Student: Which surface of the target does this binder cover?

Tutor: The target is an ATPase from Micromonospora, possibly just one domain of it. The modelled site runs from a stretch of strand, across neighbouring loops, to the faces of nearby helices, and it mixes aromatic, small and charged residues. All structures and binding effects here are computed predictions, with no measurements behind them.

Student: The target's sequence is: MGFPDRIERTVRIARPVDDVWAAITSAEGLGTWFGQRAEVDLRVGGIATVAWDSGERSQLRIERLEPKTIFGYTWPVHGLPADDPRRTYVEFTLNPDGDGTSLTVVETGFAQLGPDEHDVAFAGNTRGWASELDELVAYLHD

The starting design, a minibinder of 67 residues, is: MSKEELYEAEMKKRAKKVVKAFKGEPPKDAEEQLHIIAYLAQINFPELSFKQRSDLVAVVKEMLAAQ

Here is the predicted structure of the unmutated complex.
């Protein structure tokens, strides 16, 4: 068996799909719950740039965009050198769930990494998504 | 000690460990230095969230700048 390729996490958010969609696709949302500043060109092939006060930045290339349903992008593997071309694919899927939303994040592509890089990136992003989804829920709380 | 002071103290402790993990002199190029800091932070403290790791990276940057 190979190294795990896939992270998946689902949360229920007590907010309508439109609110959740805006939070995950807007510069205001991505620059608050996910990073500290963001710019978003919301179209397939567009770039969302997310930045932190540390000076860290991540460029998300939007690969899939089905309004209010699917938001998918590739981004650099966290912790690799700036010139490393390897990227993973992240996909958010939104489904209405009563008066709230079921949000699933999936990240794939970790199997392309060597053993040492995989151990760090996969474990880090597994814990990272758990923490980031808690931040998203907090951001959306009134 | 407040929760904020405890958090900052823990981050400084972690940052010292990251600084010690450098092999040789840190690179002069700021972007290259930042990536190595982020990598060392991740391998030494894989349990941190993205925000916590960003905070740690910032503290390490400050320590390296202060020499």
């Amino acid at each position: 068996m190979g190294f795990p390729d896939r992270i998946e996490r689902t949360v229920r958010i007590a907010r309508p799909v439109d609110d959740v969609w805006a939070a995950i696709t807007s510069a205001e949302g991505l620059g608050t719950w996910f990073g500290q500043r963001a710019e978003v060109d919301l179209r397939v092939g567009g770039i969302a740039t997310v930045a932190w006060d540390s000076g860290e930045r991540s460029q998300l290339r939007i690969e899939r965009l089905e309004p209010k349903t699917i938001f998918g992008y590739t981004w650099p593997v966290h912790g690799l050198p700036a010139d490393d071309p390897r990227r993973t694919y992240v996909e958010f899927t939104l489904n209405p769930d009563g008066d709230g939303t079921s949000l699933t994040v999936v990240e794939t592509g970790f199997a392309q990494l060597g053993p040492d890089e995989h151990d760090v990136a996969f474990a880090g992003n597994t814990r990272g998504w758990a923490s980031e989804l808690d931040e998203l829920v907090a951001y959306l709380h009134d | 000690m407040s929760k904020e002071e405890l958090y900052e103290a823990e981050m400084k402790k972690r940052a010292k460990k990251v600084v010690k993990a450098f092999k040789g002199e840190p690179p002069k190029d700021a972007e290259e230095q930042l990536h190595i800091i982020a990598y060392l932070a991740q391998i030494n403290f894989p349990e941190l969230s993205f925000k916590q790791r960003s905070d740690l990276v910032a503290v390490v940057k400050e320590m390296l700048a202060a020499q």

Each mutant is built on the best design so far, the template, and compared with it. What does M63K do, in the binder's third helix?

Tutor: The starting design has no reliable placement on the target, so M63 has no contacts to describe. The mutant scores about level with it. K63 finds no lasting partner on the target, and the starting design remains the template.

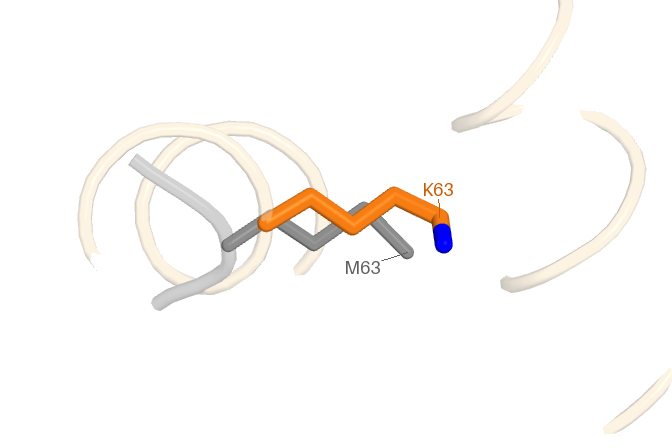
The M63K edit, with the old side chain gray and the new one orange; target residues, blue in these close-ups, are too distant to be drawn here. Only one of the repeated predictions is pictured each time, with dashes for its possible hydrogen bonds; the text goes by what most predictions agree on, which may be fewer bonds.

Student: What about E47M together with S49D, in the loop before that helix?

Tutor: The old contacts are again unknown. The pair comes out behind in the prediction and is dropped. The binder still has no dependable position, so contacts cannot explain the loss, and neither edit can be blamed alone.

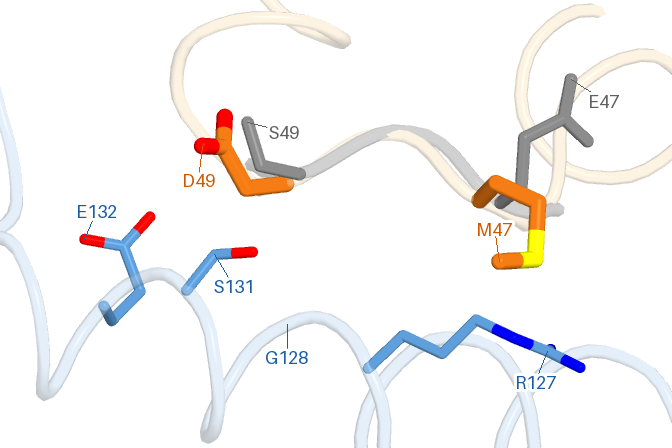
The E47M and S49D edits, with target R127, G128, S131 and E132.

Student: And F50M, early in the third helix?

Tutor: F50 likewise has no assignable contacts. This mutant scores above the starting design and becomes the template. The binder now has a defined position, with M50 lying against target W52, H78 and E132 and making a backbone hydrogen bond to E132. Flexible methionine probably fits among those target rings more easily than a rigid phenyl ring does.

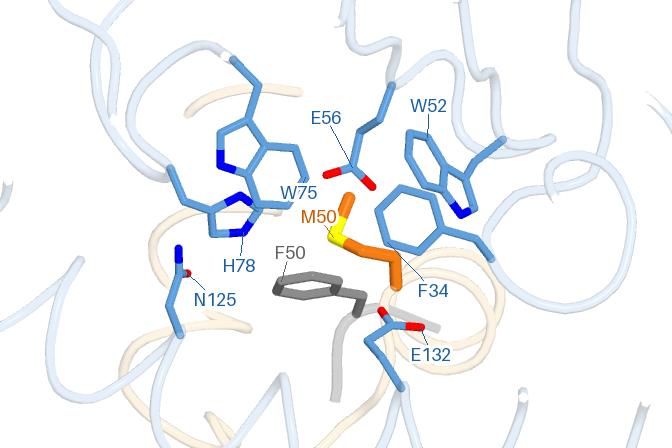
The F50M edit among target residues including F34, W52, H78 and E132.

Student: How does Y39M fare, in the second helix?

Tutor: Y39 rests on target V120. The mutant scores below the template. M39 only grazes target G79, so it seems to give up the contact with V120 for little in return.

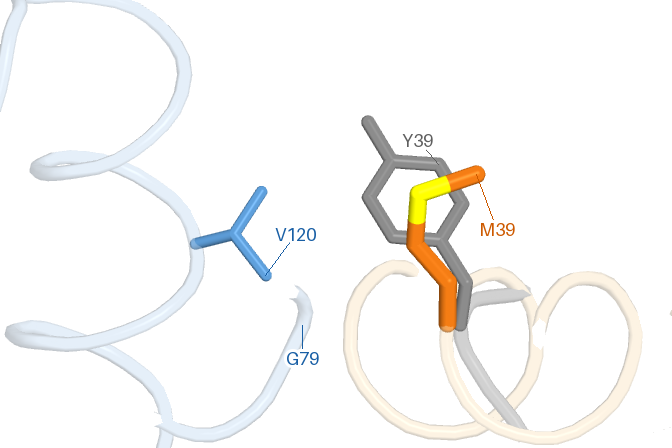
The Y39M edit, with target G79 and V120.

Student: What about Y39R at the same position?

Tutor: This replaces the same tyrosine on target V120, and the prediction is essentially unchanged, so Y39 stays. R39 brushes target G79 and V120. Perhaps arginine's longer chain keeps just enough contact with V120 to stand in for the ring.

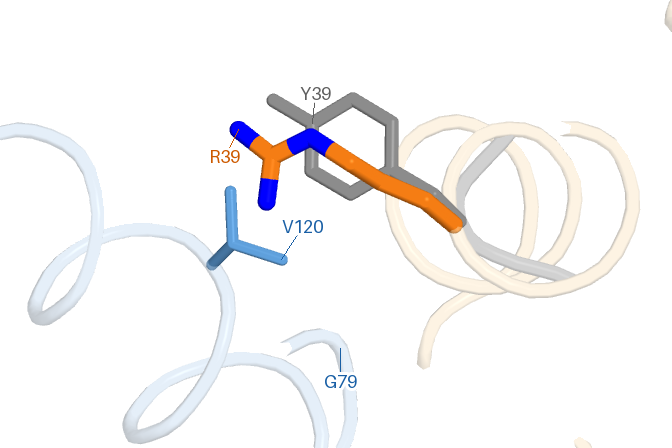
The Y39R edit, with target G79 and V120.

Student: What happens with L34E, earlier in that helix?

Tutor: L34 lies across target S54, G55 and E56. The mutant comes out far behind, and the binder can no longer be placed with confidence. A likely reason is that glutamate removes a nonpolar contact and brings a negative charge close to target E56.

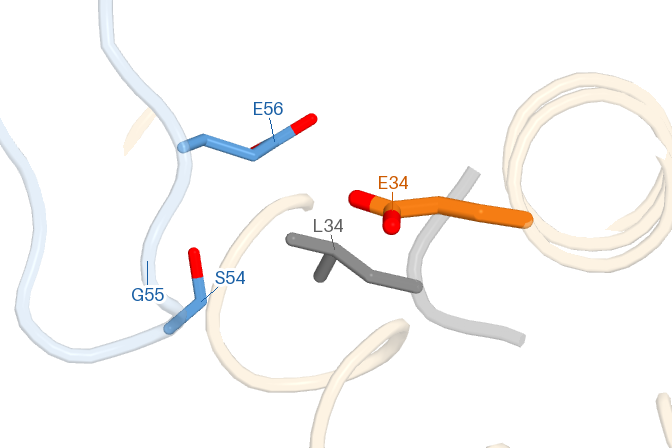
The L34E edit, with target S54, G55 and E56.

Student: Back in the binder's loop, what does E47A do?

Tutor: E47 forms a salt bridge with target R127 and a backbone hydrogen bond to target S131. Alanine scores below the template. A47 keeps the backbone bond and touches R127, while binder M50 gains contact with target F34. These apparently do not make up for the lost charge pair.

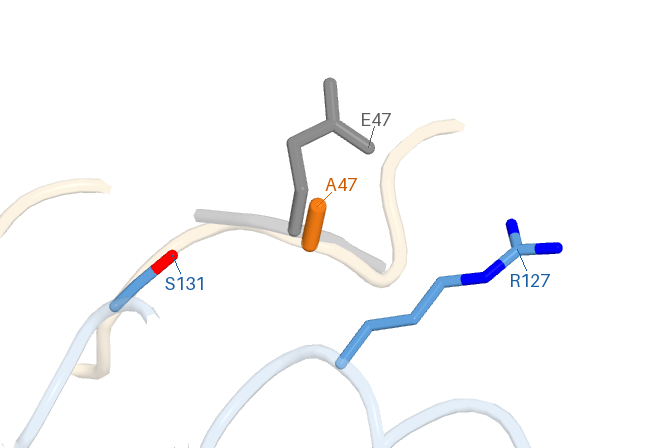
The E47A edit, with target R127 and S131.

Student: And next door, P46M?

Tutor: P46 sits against target R127. The mutant scores far below the template and has no reliable docked position. Proline restricts the backbone, so it may hold the loop in a shape that presents binder E47 to the target helix.

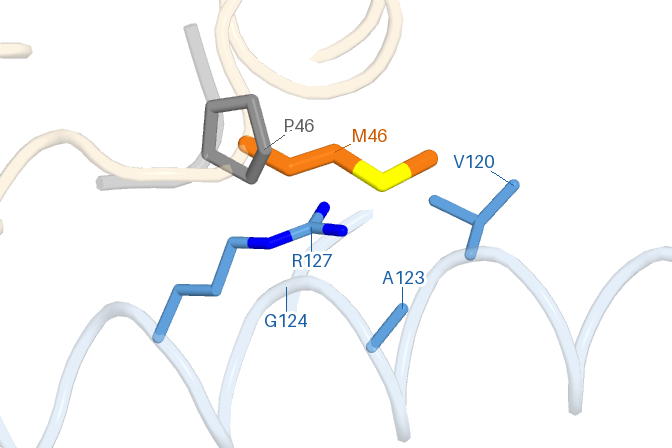
The P46M edit, with target V120, A123, G124 and R127.

Student: What about L48A, in the same loop?

Tutor: L48 makes only glancing contact with target G128 and S131. The prediction puts the mutant far behind, with no settled placement. Such faint contacts do not explain so large a loss; the leucine may instead support the binder's own loop structure.

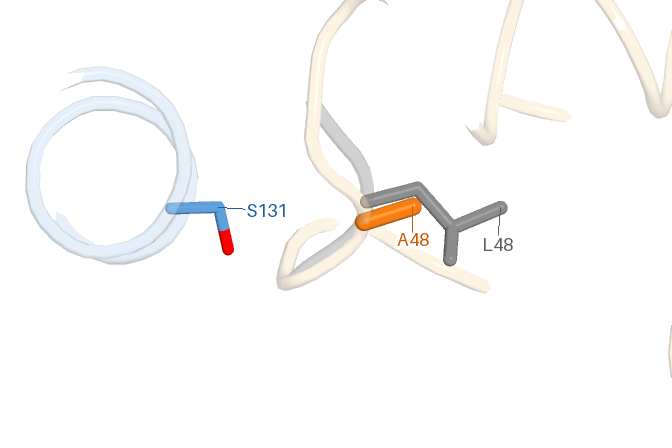
The L48A edit, with the mutant overlaid on the template's pose beside target S131.

Student: What if Y39M is combined with M50F?

Tutor: Y39 touches target V120, and M50 meets target W52, H78 and E132. Together the edits score far below the template, and the binder's position becomes uncertain. Y39M alone costs less and keeps the binder placed, which suggests that restoring phenylalanine at position 50 does the additional harm.

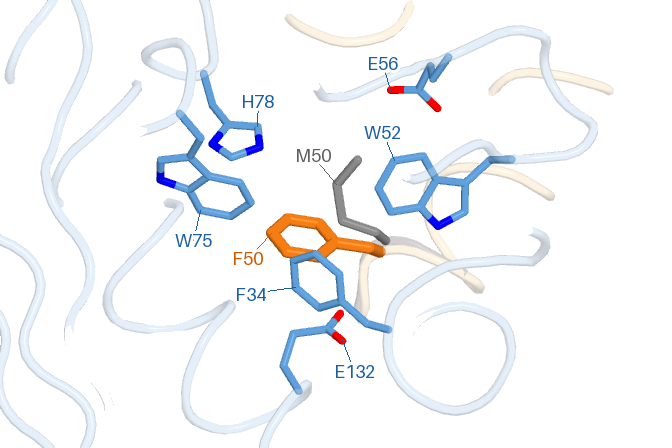
The M50F edit among target residues including F34, W52, H78 and E132.

Student: How about L34Q?

Tutor: This again replaces the leucine lying on target S54, G55 and E56. The mutant comes out far behind, without a trustworthy pose. Glutamine is neutral, so charge repulsion cannot account for both results at this position. The more likely common cause is the exchange of a branched, nonpolar side chain for a polar one.

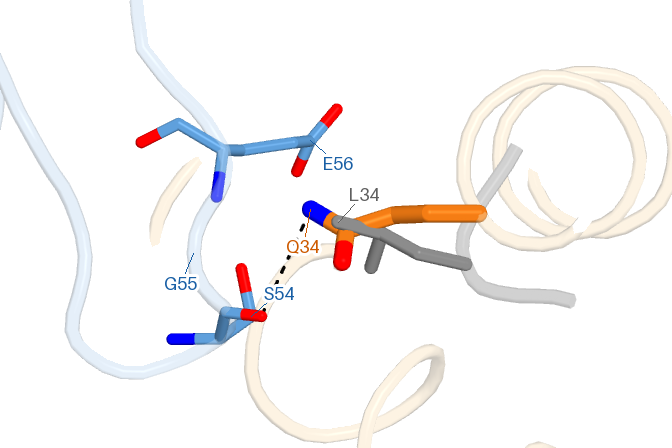
The L34Q edit, with target S54, G55 and E56.

Student: What does S54I do, in the binder's third helix?

Tutor: The binder's S54 nestles against target W52 and hydrogen bonds to the backbone of the target's own S54. Isoleucine scores far below the template, leaving no clear binding position. It cannot make that side-chain hydrogen bond, and its bulk probably crowds a close approach between the proteins.

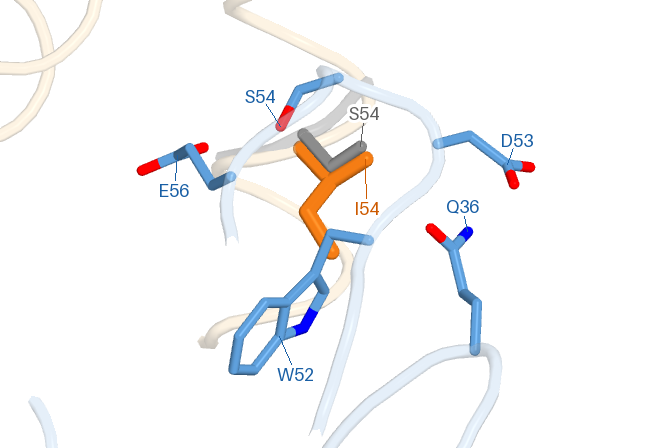
The binder's S54I edit, with the mutant overlaid on the template's pose near target Q36, W52, D53, S54 and E56.

Student: And A58I, one turn further along?

Tutor: A58 has no consistent contact with the target. This mutant comes out far ahead in the prediction and becomes the template, now carrying F50M and A58I. I58 reaches target D53 and S54, and binder A38 gains contact with target E56. Isoleucine seems to fill a gap that alanine leaves open. Even polar loop residues offer carbon atoms for a nonpolar side chain to rest on.

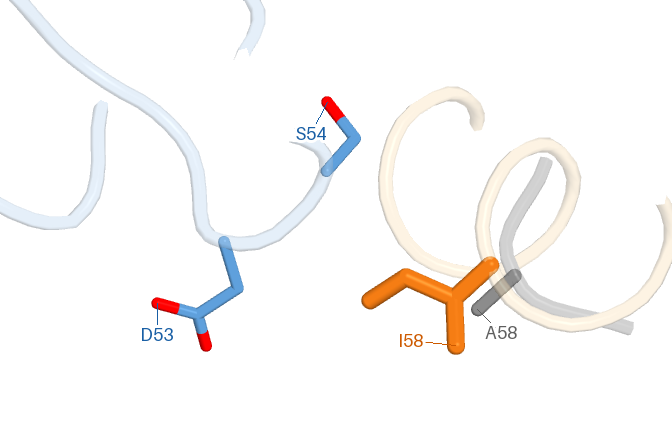
The A58I edit, with target D53 and S54.

Student: On that template, how does L48F do?

Tutor: L48 still just skims target G128 and S131. The mutant scores below the template. F48 touches the same pair just as lightly, although binder E47 adds packing against target R127. The contacts do not explain the loss; the ring may fit the binder's loop less well.

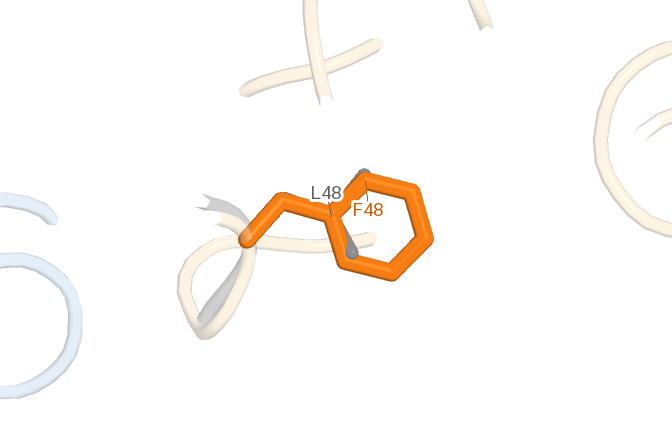
The L48F edit, with no target residue near enough to be drawn.

Student: What about E8K, in the first helix?

Tutor: E8 has no regular partner on the target. The mutant roughly ties with the template and is not kept. K8 has no partner either, so the charge reversal probably falls outside the interface.

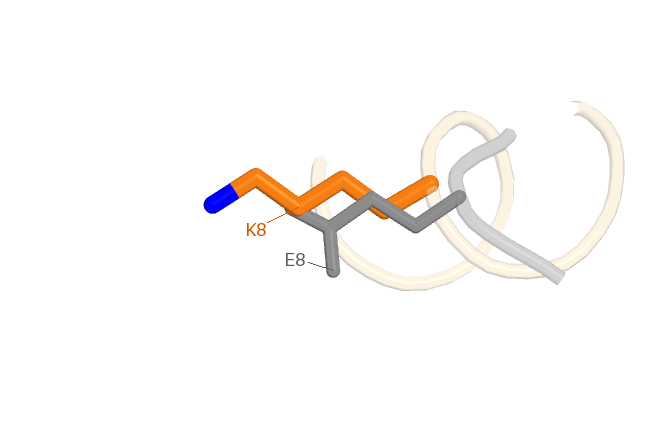
The E8K edit, with no target residue close enough to appear.

Student: And L48S?

Tutor: The leucine, as before, lightly touches target G128 and S131. Serine comes out behind. S48 retains those faint contacts, and binder H35 picks up target L80, so the interface offers no clear cause. With alanine, phenylalanine and serine all behind, leucine's size and shape may matter within the binder itself.

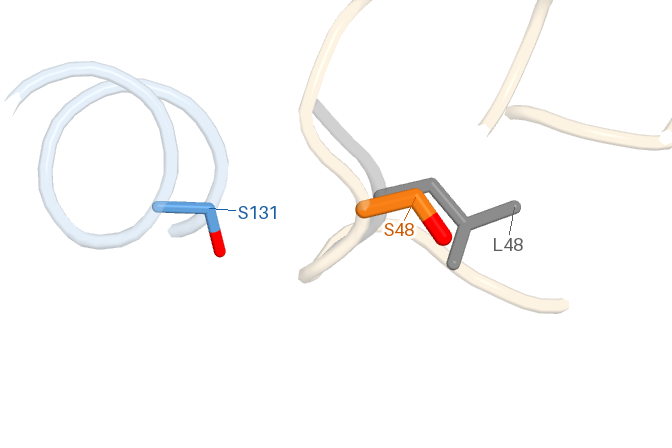
The L48S edit, with target S131.

Student: What happens with Y39M and Q42F together, in the second helix?

Tutor: In this template Y39 lies on target G79, and Q42 on target H78. The pair scores above the template, and both edits are carried forward. M39 stays on G79, while F42 covers target H78, V120, A121 and G124. Binder H35 gains a hydrogen bond to the backbone of target A82, and binder E47 packs against target R127.

The small residues on that target helix plausibly leave room for a flat ring. Y39M alone falls behind on an earlier template, which hints that F42 helps, but Q42F is not tested alone, so the gain belongs to the pair.

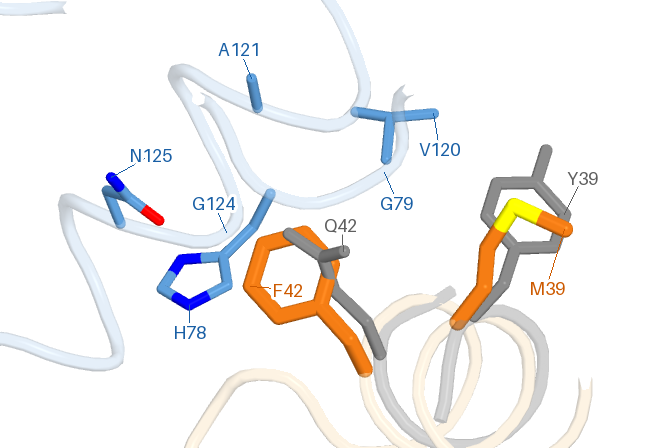
The Y39M and Q42F edits, with target H78, G79, V120, A121, G124 and N125.

Student: What does F42T do from there?

Tutor: F42 spans target H78, V120, A121 and G124. Threonine scores below the template. T42 keeps no stable contact, and binder H35 loses both its packing and its hydrogen bond with target A82. Since M39 is unchanged, this suggests that the ring itself matters, perhaps also steadying the second helix against the target loop.

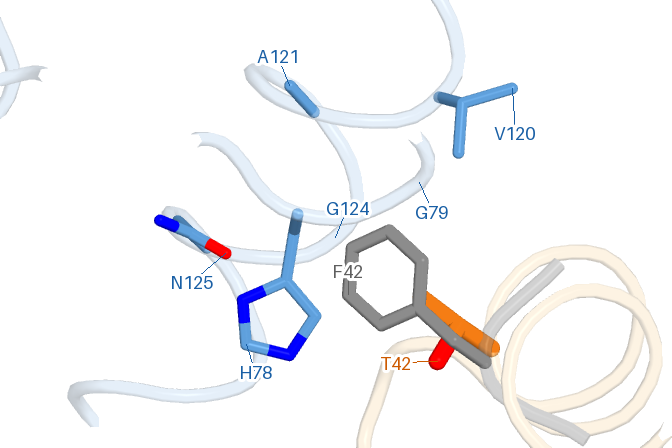
The F42T edit, with target H78, G79, V120, A121, G124 and N125.

Student: Which design is best overall?

Tutor: The one carrying Y39M, Q42F, F50M and A58I. It scores far above the start, and its interface is predicted with confidence. Its sequence is: MSKEELYEAEMKKRAKKVVKAFKGEPPKDAEEQLHIIAMLAFINFPELSMKQRSDLVIVVKEMLAAQ

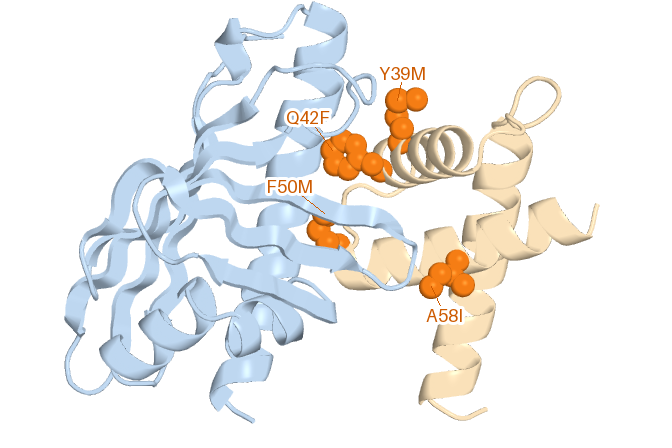
The whole final complex, with the target pale blue, the binder pale orange and the side chains that differ from the start as orange spheres.

Student: So what does this target want from a binder?

Tutor: The predictions favor well-fitted nonpolar side chains at four binder positions. Methionine at 50 sits among target F34, W52, H78 and E132, and phenylalanine at 42 bridges target H78 and the helix around V120. Leucine at 34 and isoleucine at 58 cover the target stretch from D53 to E56.

Around these, they favor a small hydrogen-bonding serine at binder position 54, glutamate at 47 to pair with target R127, and proline at 46 and leucine at 48, probably to shape the loop. The model also has binder H35 bonding to the backbone of target L80 and A82, and binder R53 pairing with target E56, though no edit tests either. Binder position 39 depends on context, and lysine at 8 or 63 makes little difference.

For predicted binding, the things to avoid are polar replacements at 34, phenylalanine at 50, a short side chain such as threonine at 42, a bulky nonpolar one at 54, and the loss of the loop's proline, glutamate or leucine. Added bulk appears to help only where there is a gap for it to fill.